# Mutating a minibinder against holo-[acyl-carrier-protein] synthase

A lone glutamate sits among arginines and hydrophobic side chains at the binding site studied here, on holo-[acyl-carrier-protein] synthase from Gammaproteobacteria. The binder is a helical protein of 65 residues. All structures are computed, and so is every judgment of whether a mutation helps, harms or preserves binding.

Target sequence: MAIVGLGTDIVEIERISAHVARSGDKLAKRVLTEAEFEIYQQHSQPSRYLAKRFAAKEAAAKALGTGIGRGVSFQHIHIGNTPDGAPTIDFTEGAQQRLTLLNGVVGHISIADEKSYAIATVILESR

Starting binder: SMTIREQLAQIFREYSLEEAKKEAVKAYKEDKANGGTDFTEEDLQNLLMYADVFEPKETVLNYLR

A model of the two together, with the target as the first chain:
């Protein structure tokens, strides 16, 4: 078993909030899957939720070695939570294909936030 | 010759942010008219989103790498 990818990303939450204020849900619809968007719409702190998912998916794409693009879409990266609130990450389509090329089988994610920033780290593990 | 990603990177280095976004759309359309397949419409929309959210040239240029 080995680490086959590592990525981290930090985002200033106000950049996300400012875009939401300017443009409504355009960023959220681009970044979030349909399931995540439904949570976002009902979330008590939607800009913070979006910032966390944005940082998480950027970190995941860095861990895959591509960043977003080159066949890896925000829509291919699914961030959820266990019942205890711990974040989870799953891949589909182009992101899953990229994970498989790395001999990766599972991703691990940690997300933290502070007043002004959200940060995420993703580690990809082989068998 | 320059790839579409290299052309876009040059645009964002040489133009103001708002002008660069307009020039990027023009370059993308020309790429498609010439049969380009390496940079999709989703890639363009992500580029424009990064430019809109962050504004710093380094973030946009990193996306194009």

Each trial mutates the parent sequence, meaning the best design so far, and is compared with it.

## Trial 1: F54P+P56S

Binder Phe54, in helix 3, packs against target Val11, Arg15 and Phe54, and its backbone hydrogen-bonds to Arg15. Binder Pro56, in the following loop, grazes Arg15. For F54P+P56S, predicted binding is lower, and the parent sequence stays. No reliable complex emerges. Proline at 54 removes an aromatic ring and may distort the helix.

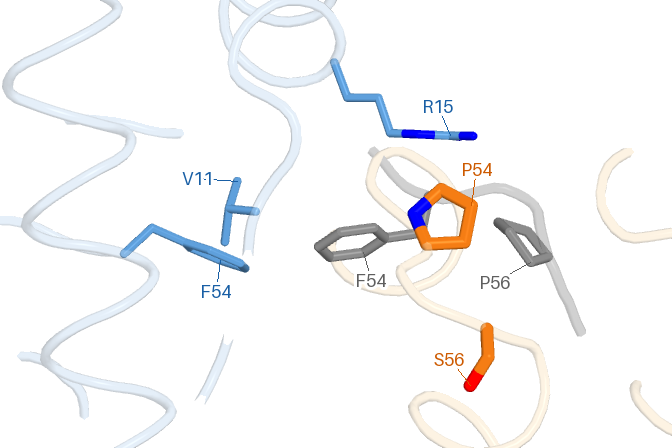
F54P+P56S near target Val11, Arg15 and Phe54, with old side chains gray, new ones orange and target residues blue. Here and below, any dashes link polar atoms that lie close in one sampled model; the text follows the consensus of the predictions, so the two can differ.

## Trial 2: E42F+D43N

In binder helix 3, Glu42 hydrogen-bonds to target Ser73, while Asp43 brushes target Gly69 and Arg70. E42F+D43N appears to impair predicted binding severely and is discarded. The binder's placement becomes uncertain, perhaps because two negative charges vanish beside an arginine-rich surface.

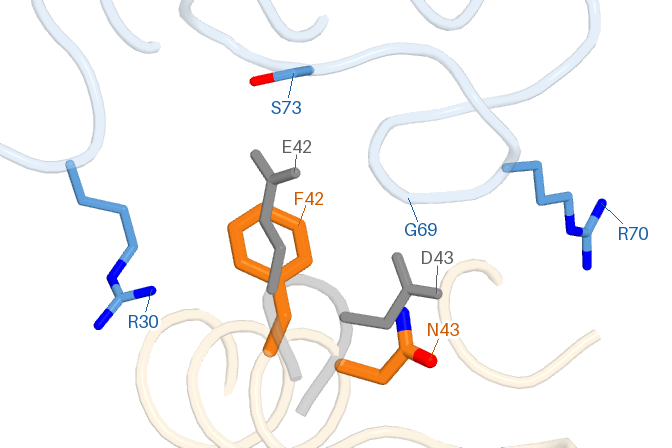
E42F+D43N near target Arg30, Gly69, Arg70 and Ser73.

## Trial 3: A27L+E42D

Binder Ala27, in helix 2, has no lasting target contact, and Glu42 bonds to target Ser73. It seems from the model that the A27L+E42D variant binds more strongly, so it becomes the parent sequence.

Asp42 forms a salt bridge with target Arg30, and binder Asn46 gains a hydrogen bond to the same arginine. The shorter side chain may position its carboxylate better. Leu27 makes no steady contact, although it could contribute through the fold.

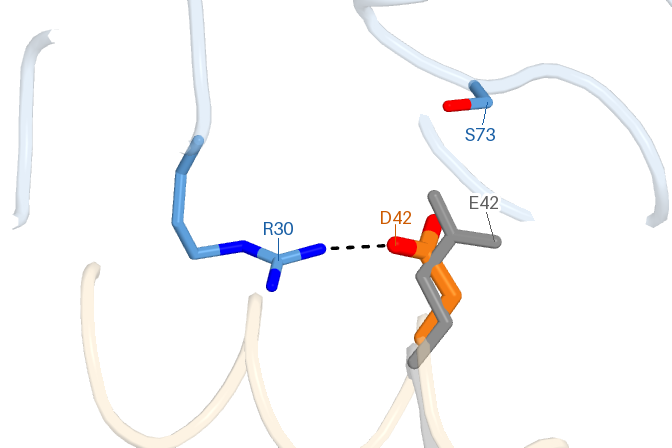
E42D beside target Arg30 and Ser73.

## Trial 4: Y15N+T59V

Neither binder Tyr15, in a loop, nor Thr59, in helix 4, consistently touches the target. With Y15N+T59V, binding rises, per model, and both mutations are carried forward.

The new residues also stay off the interface. Elsewhere, binder Tyr50 gains packing on target Phe74, and binder Glu58 forms a salt bridge with target Arg15. The effect is probably indirect, perhaps a small shift in the helices.

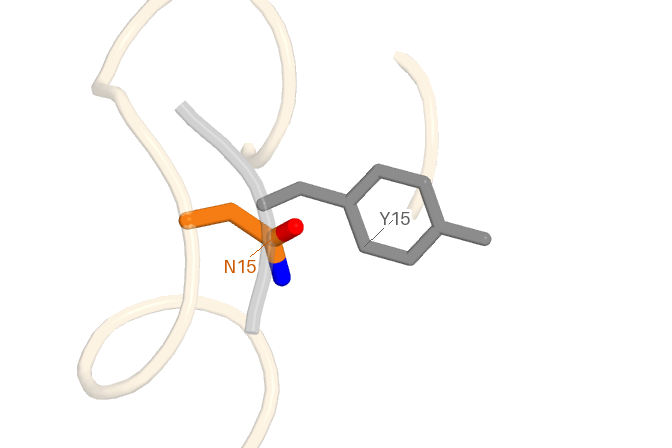
Y15N, with no target residue near enough to draw.

## Trial 5: F54E+R65D

Binder Phe54 rests on target Val11, Arg15 and Phe54, and the terminal Arg65 has a backbone hydrogen bond with target Arg70. The F54E+R65D variant probably binds much less strongly, by prediction, and is rejected. The model cannot place it reliably. Although acids might seem suited to nearby arginines, a carboxylate is a poor substitute for a ring on a hydrophobic patch.

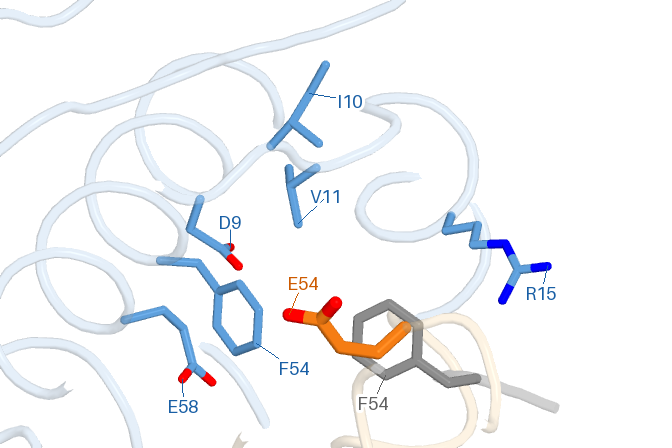
F54E near target Val11, Arg15, Phe54 and Glu58.

## Trial 6: N46A+Y50T

In binder helix 3, Asn46 hydrogen-bonds to target Arg30 and lies against Phe74. Binder Tyr50 packs on target Phe54, Glu58 and Phe74 and hydrogen-bonds to that glutamate. N46A+Y50T greatly weakens predicted binding, leaving the parent sequence in place. No dependable binding mode remains, plausibly because both smaller side chains fall short of their partners.

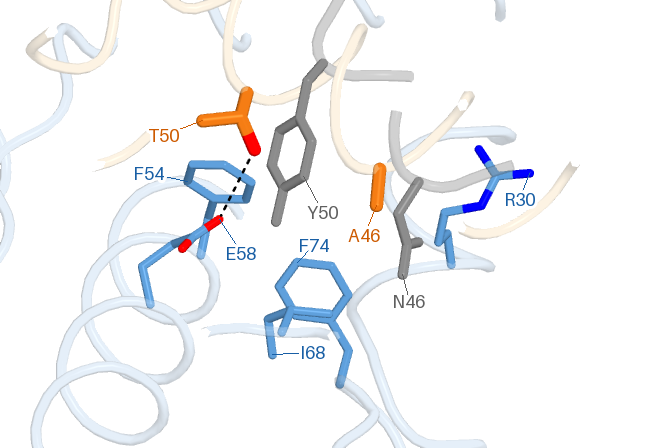
N46A+Y50T near target Arg30, Phe54, Glu58 and Phe74.

## Trial 7: R5Q+R65S

Binder Arg5, in helix 1, lies against target Arg70 despite their like charges, and binder Arg65 shares a backbone hydrogen bond with it. For R5Q+R65S, computed binding is lower, and the pair is dropped. Neither replacement keeps a steady contact. The lost interactions apparently outweigh any relief from repulsion.

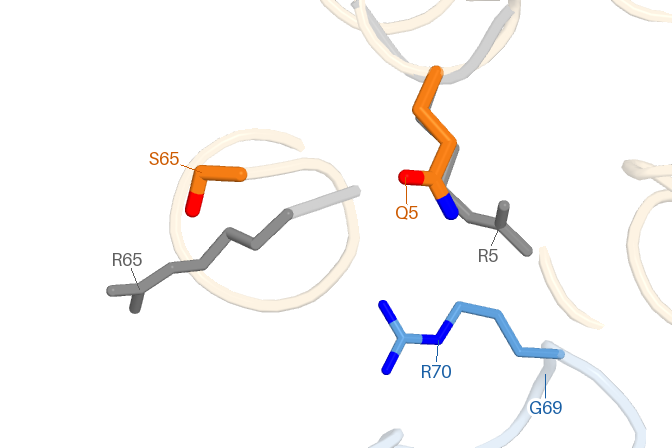
R5Q+R65S near target Gly69 and Arg70.

## Trial 8: Q45M+D52E

In binder helix 3, Gln45 skims target Arg30, and Asp52 has a backbone hydrogen bond with target Arg22. Q45M+D52E appears to impair modelled binding and is not retained.

Met45 packs on Arg30, and Glu52 adds a hydrogen bond to target His19. Despite these and other gains, binder Tyr50 leaves target Phe74 and binder Glu58 loses target Arg15. Local gains may be costing contacts farther away.

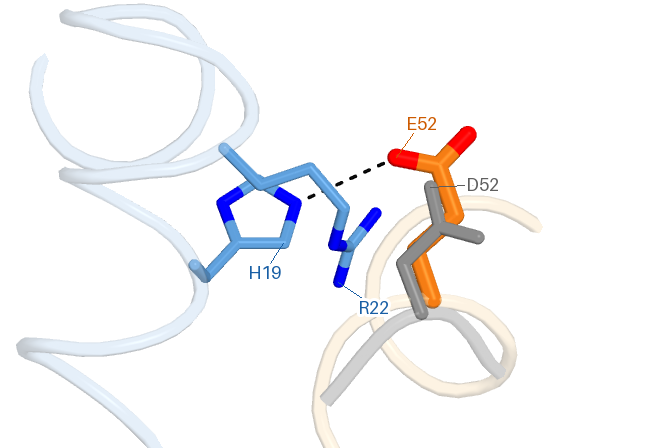
D52E beside target His19 and Arg22.

## Trial 9: D42E+Q45L

Binder Asp42 pairs with target Arg30, which binder Gln45 touches lightly. It seems from the model that the D42E+Q45L variant binds far less strongly than the parent sequence, which stands.

Glu42 returns to target Ser73, giving up the salt bridge. Leu45 packs on Arg30, while binder Asn46 loses target Phe74. Together with trial 3, this suggests a preference for aspartate at 42, though leucine may share the blame.

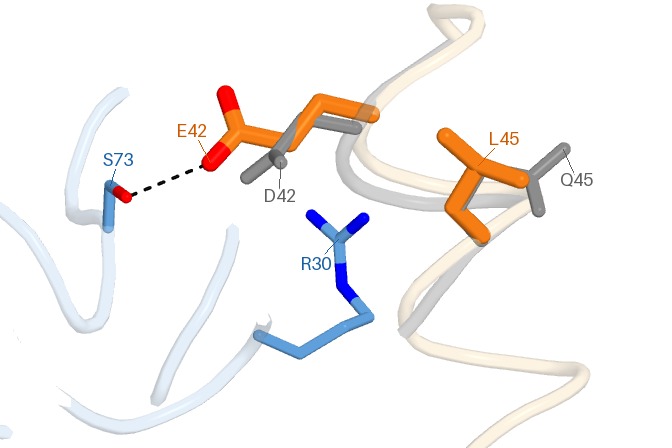
D42E+Q45L beside target Arg30 and Ser73.

## Trial 10: D52H+R65L

Binder Asp52 and Arg65 have backbone hydrogen bonds with target Arg22 and Arg70, respectively. With D52H+R65L, binding drops sharply, per model, and neither mutation is kept. His52 preserves its bond and packs on Arg22, but Leu65 disengages. Losing the Arg70 contact, or the negative charge near Arg22, could account for the result.

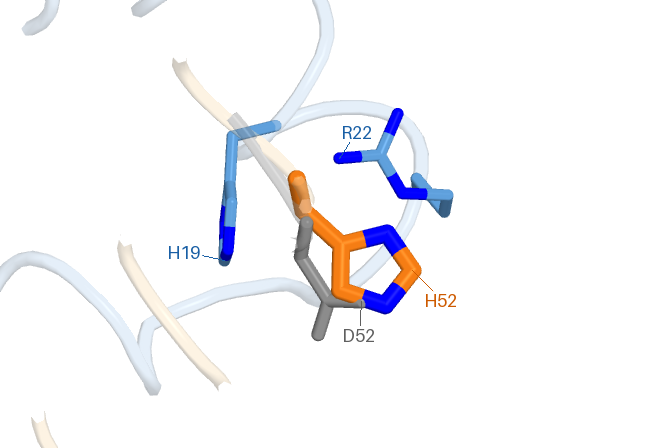
D52H beside target His19 and Arg22.

## Trial 11: Y50K+E58Y

Binder Tyr50 bonds to target Glu58 and packs against it, Phe54 and Phe74. The binder's own Glu58, in helix 4, pairs with target Arg15. The Y50K+E58Y variant is predicted to bind much less strongly and is set aside.

Lys50 makes a salt bridge with target Glu58 but lacks the ring's packing, and Tyr58 finds no lasting partner. Binder Glu55 takes over the Arg15 salt bridge, while binder Phe54 loses target Val11 and Arg15. New charge pairs apparently cannot repay these losses.

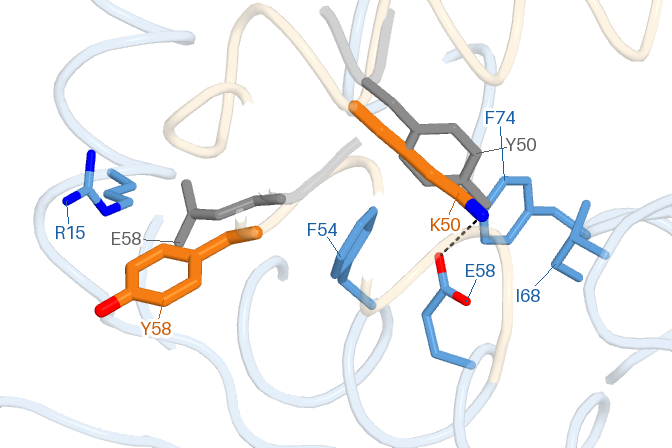
Y50K+E58Y near target Arg15, Phe54, Glu58 and Phe74.

## Trial 12: Y50F+E55Y

Binder Tyr50 offers its hydroxyl to target Glu58, while binder Glu55, in the loop after helix 3, grazes target Arg15. Y50F+E55Y markedly weakens predicted binding, so the parent sequence is unchanged.

Phe50 retains the packing but cannot make the hydrogen bond. Tyr55 gains a backbone bond with Arg15, and binder Glu58 loses its salt bridge there. The missing hydroxyl is a likely cause, since it may leave the target's carboxylate covered but unpartnered, though Tyr55 could also be responsible.

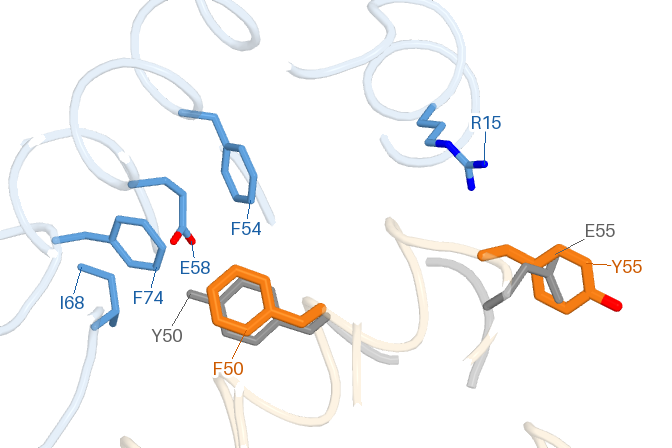
Y50F+E55Y near target Arg15, Phe54, Glu58 and Phe74.

## Trial 13: D43Q+F54R

Binder Asp43 lies at the edge of target Gly69 and Arg70, and binder Phe54 covers target Val11, Arg15 and Phe54. For D43Q+F54R, expected binding is far lower, and the variant is rejected. Its position on the target is unresolved. Arginine would bring positive charge to a hydrophobic patch beside Arg15, while glutamine removes an acid near Arg70.

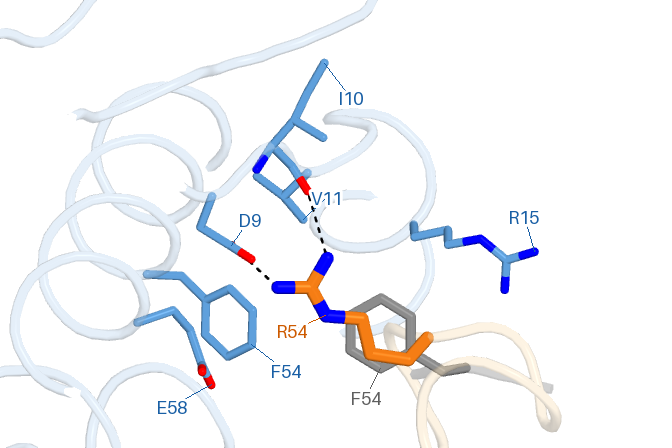
F54R near target Val11, Arg15, Phe54 and Glu58.

## Trial 14: Y50N+F54L

Binder Tyr50 and Phe54 both pack on target Phe54, with the first also reaching target Glu58 and Phe74 and the second Val11 and Arg15. Y50N+F54L appears to impair predicted binding heavily and is not adopted.

Asn50 still hydrogen-bonds to target Glu58, but both smaller residues pack only on target Phe54. Binder Asp52 and Val53 gain packing, while other contacts with target Arg15, Arg22 and Phe74 disappear. A hydrogen bond and a smaller hydrophobe seem unable to replace the rings.

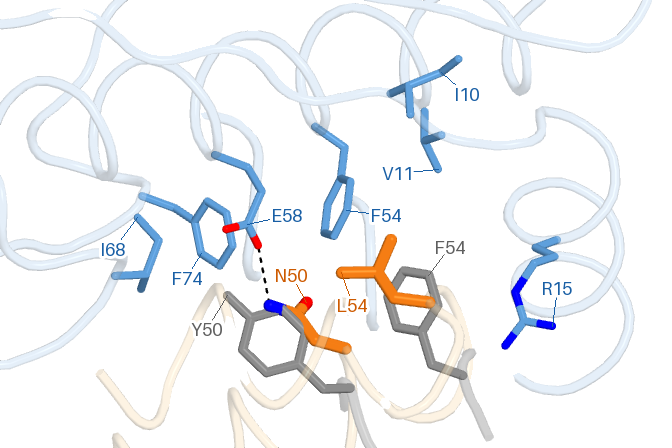
Y50N+F54L near target Val11, Arg15, Phe54, Glu58 and Phe74.

## Trial 15: S16T+V59T

Binder Ser16, in a loop, and Val59, in helix 4, have no persistent target contacts. It seems from the model that the S16T+V59T variant binds less strongly, so the parent sequence remains.

Neither threonine engages the target, yet the contacts gained in trial 4 are lost. Because V59T reverses a mutation from that trial, valine may be what supports them, although it is never tested alone.

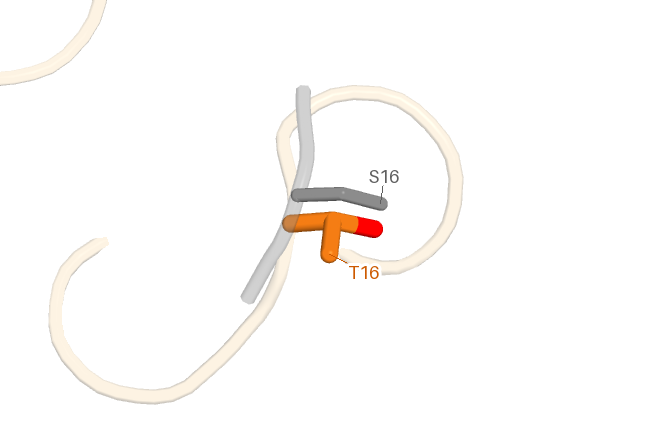
S16T, with no target residue within drawing distance.

## Trial 16: E55K+P56T

In the loop after binder helix 3, Glu55 brushes target Arg15, and Pro56 now has no steady contact. With E55K+P56T, binding rises, per model, and this variant becomes the parent sequence.

Lys55 sits near the like-charged target Arg22, and Thr56 stays clear of the target. Binder Met49 gains packing on target Phe54, but binder Tyr50 loses both target phenylalanines and binder Phe54 loses Val11. These contacts do not explain the gain.

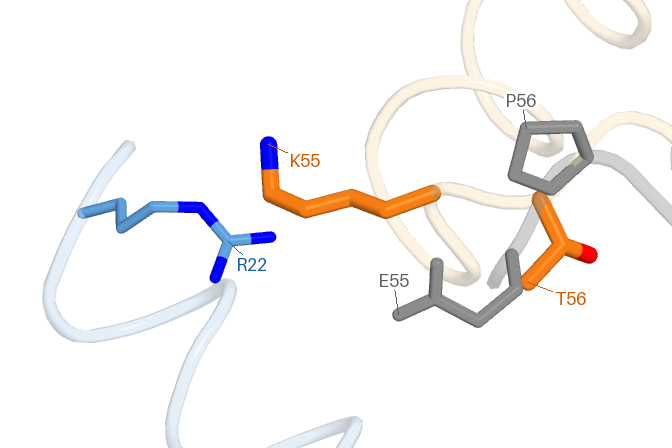
E55K+P56T near target Arg22.

## The final design

The best design carries Y15N+A27L+E42D+E55K+P56T+T59V. Its interface is modelled with confidence, and it is predicted to bind far better than the starting binder.

Final sequence: SMTIREQLAQIFRENSLEEAKKEAVKLYKEDKANGGTDFTEDDLQNLLMYADVFKTKEVVLNYLR

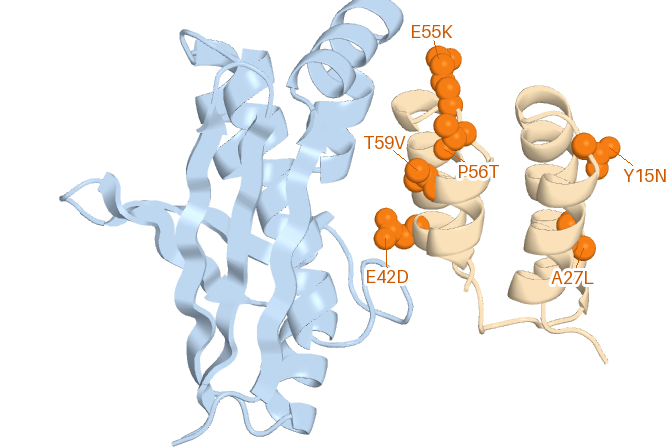
The final complex, with the target pale blue, the binder pale orange and mutated side chains as orange spheres.

## What this target asks of a binder

The predictions favor an interface carried by binder helix 3. Met49 and Val53 supply hydrophobic packing, the first on target Leu27, Arg30, Phe54 and Phe74 and the second on Arg15, His19 and Leu27, although neither is varied here. Position 50 seems to need tyrosine, which both packs on and hydrogen-bonds to target Glu58. Position 54 favors phenylalanine against target Arg15 and Phe54.

Around this core, the favored binder residues are Asp42, Gln45 and Asn46 at target Arg30, Asp52 at Arg22, and Arg5 and Arg65 at Arg70. Binder Val59 may help from outside the interface.

The predictions discourage shrinking or charging the aromatic positions, removing the acid at 43, and putting hydrophobic residues at 45. Charge alone is an unreliable guide, since the best design tolerates like charges near target Arg22 and Arg70. Because every trial pairs mutations, each single-position preference remains an inference.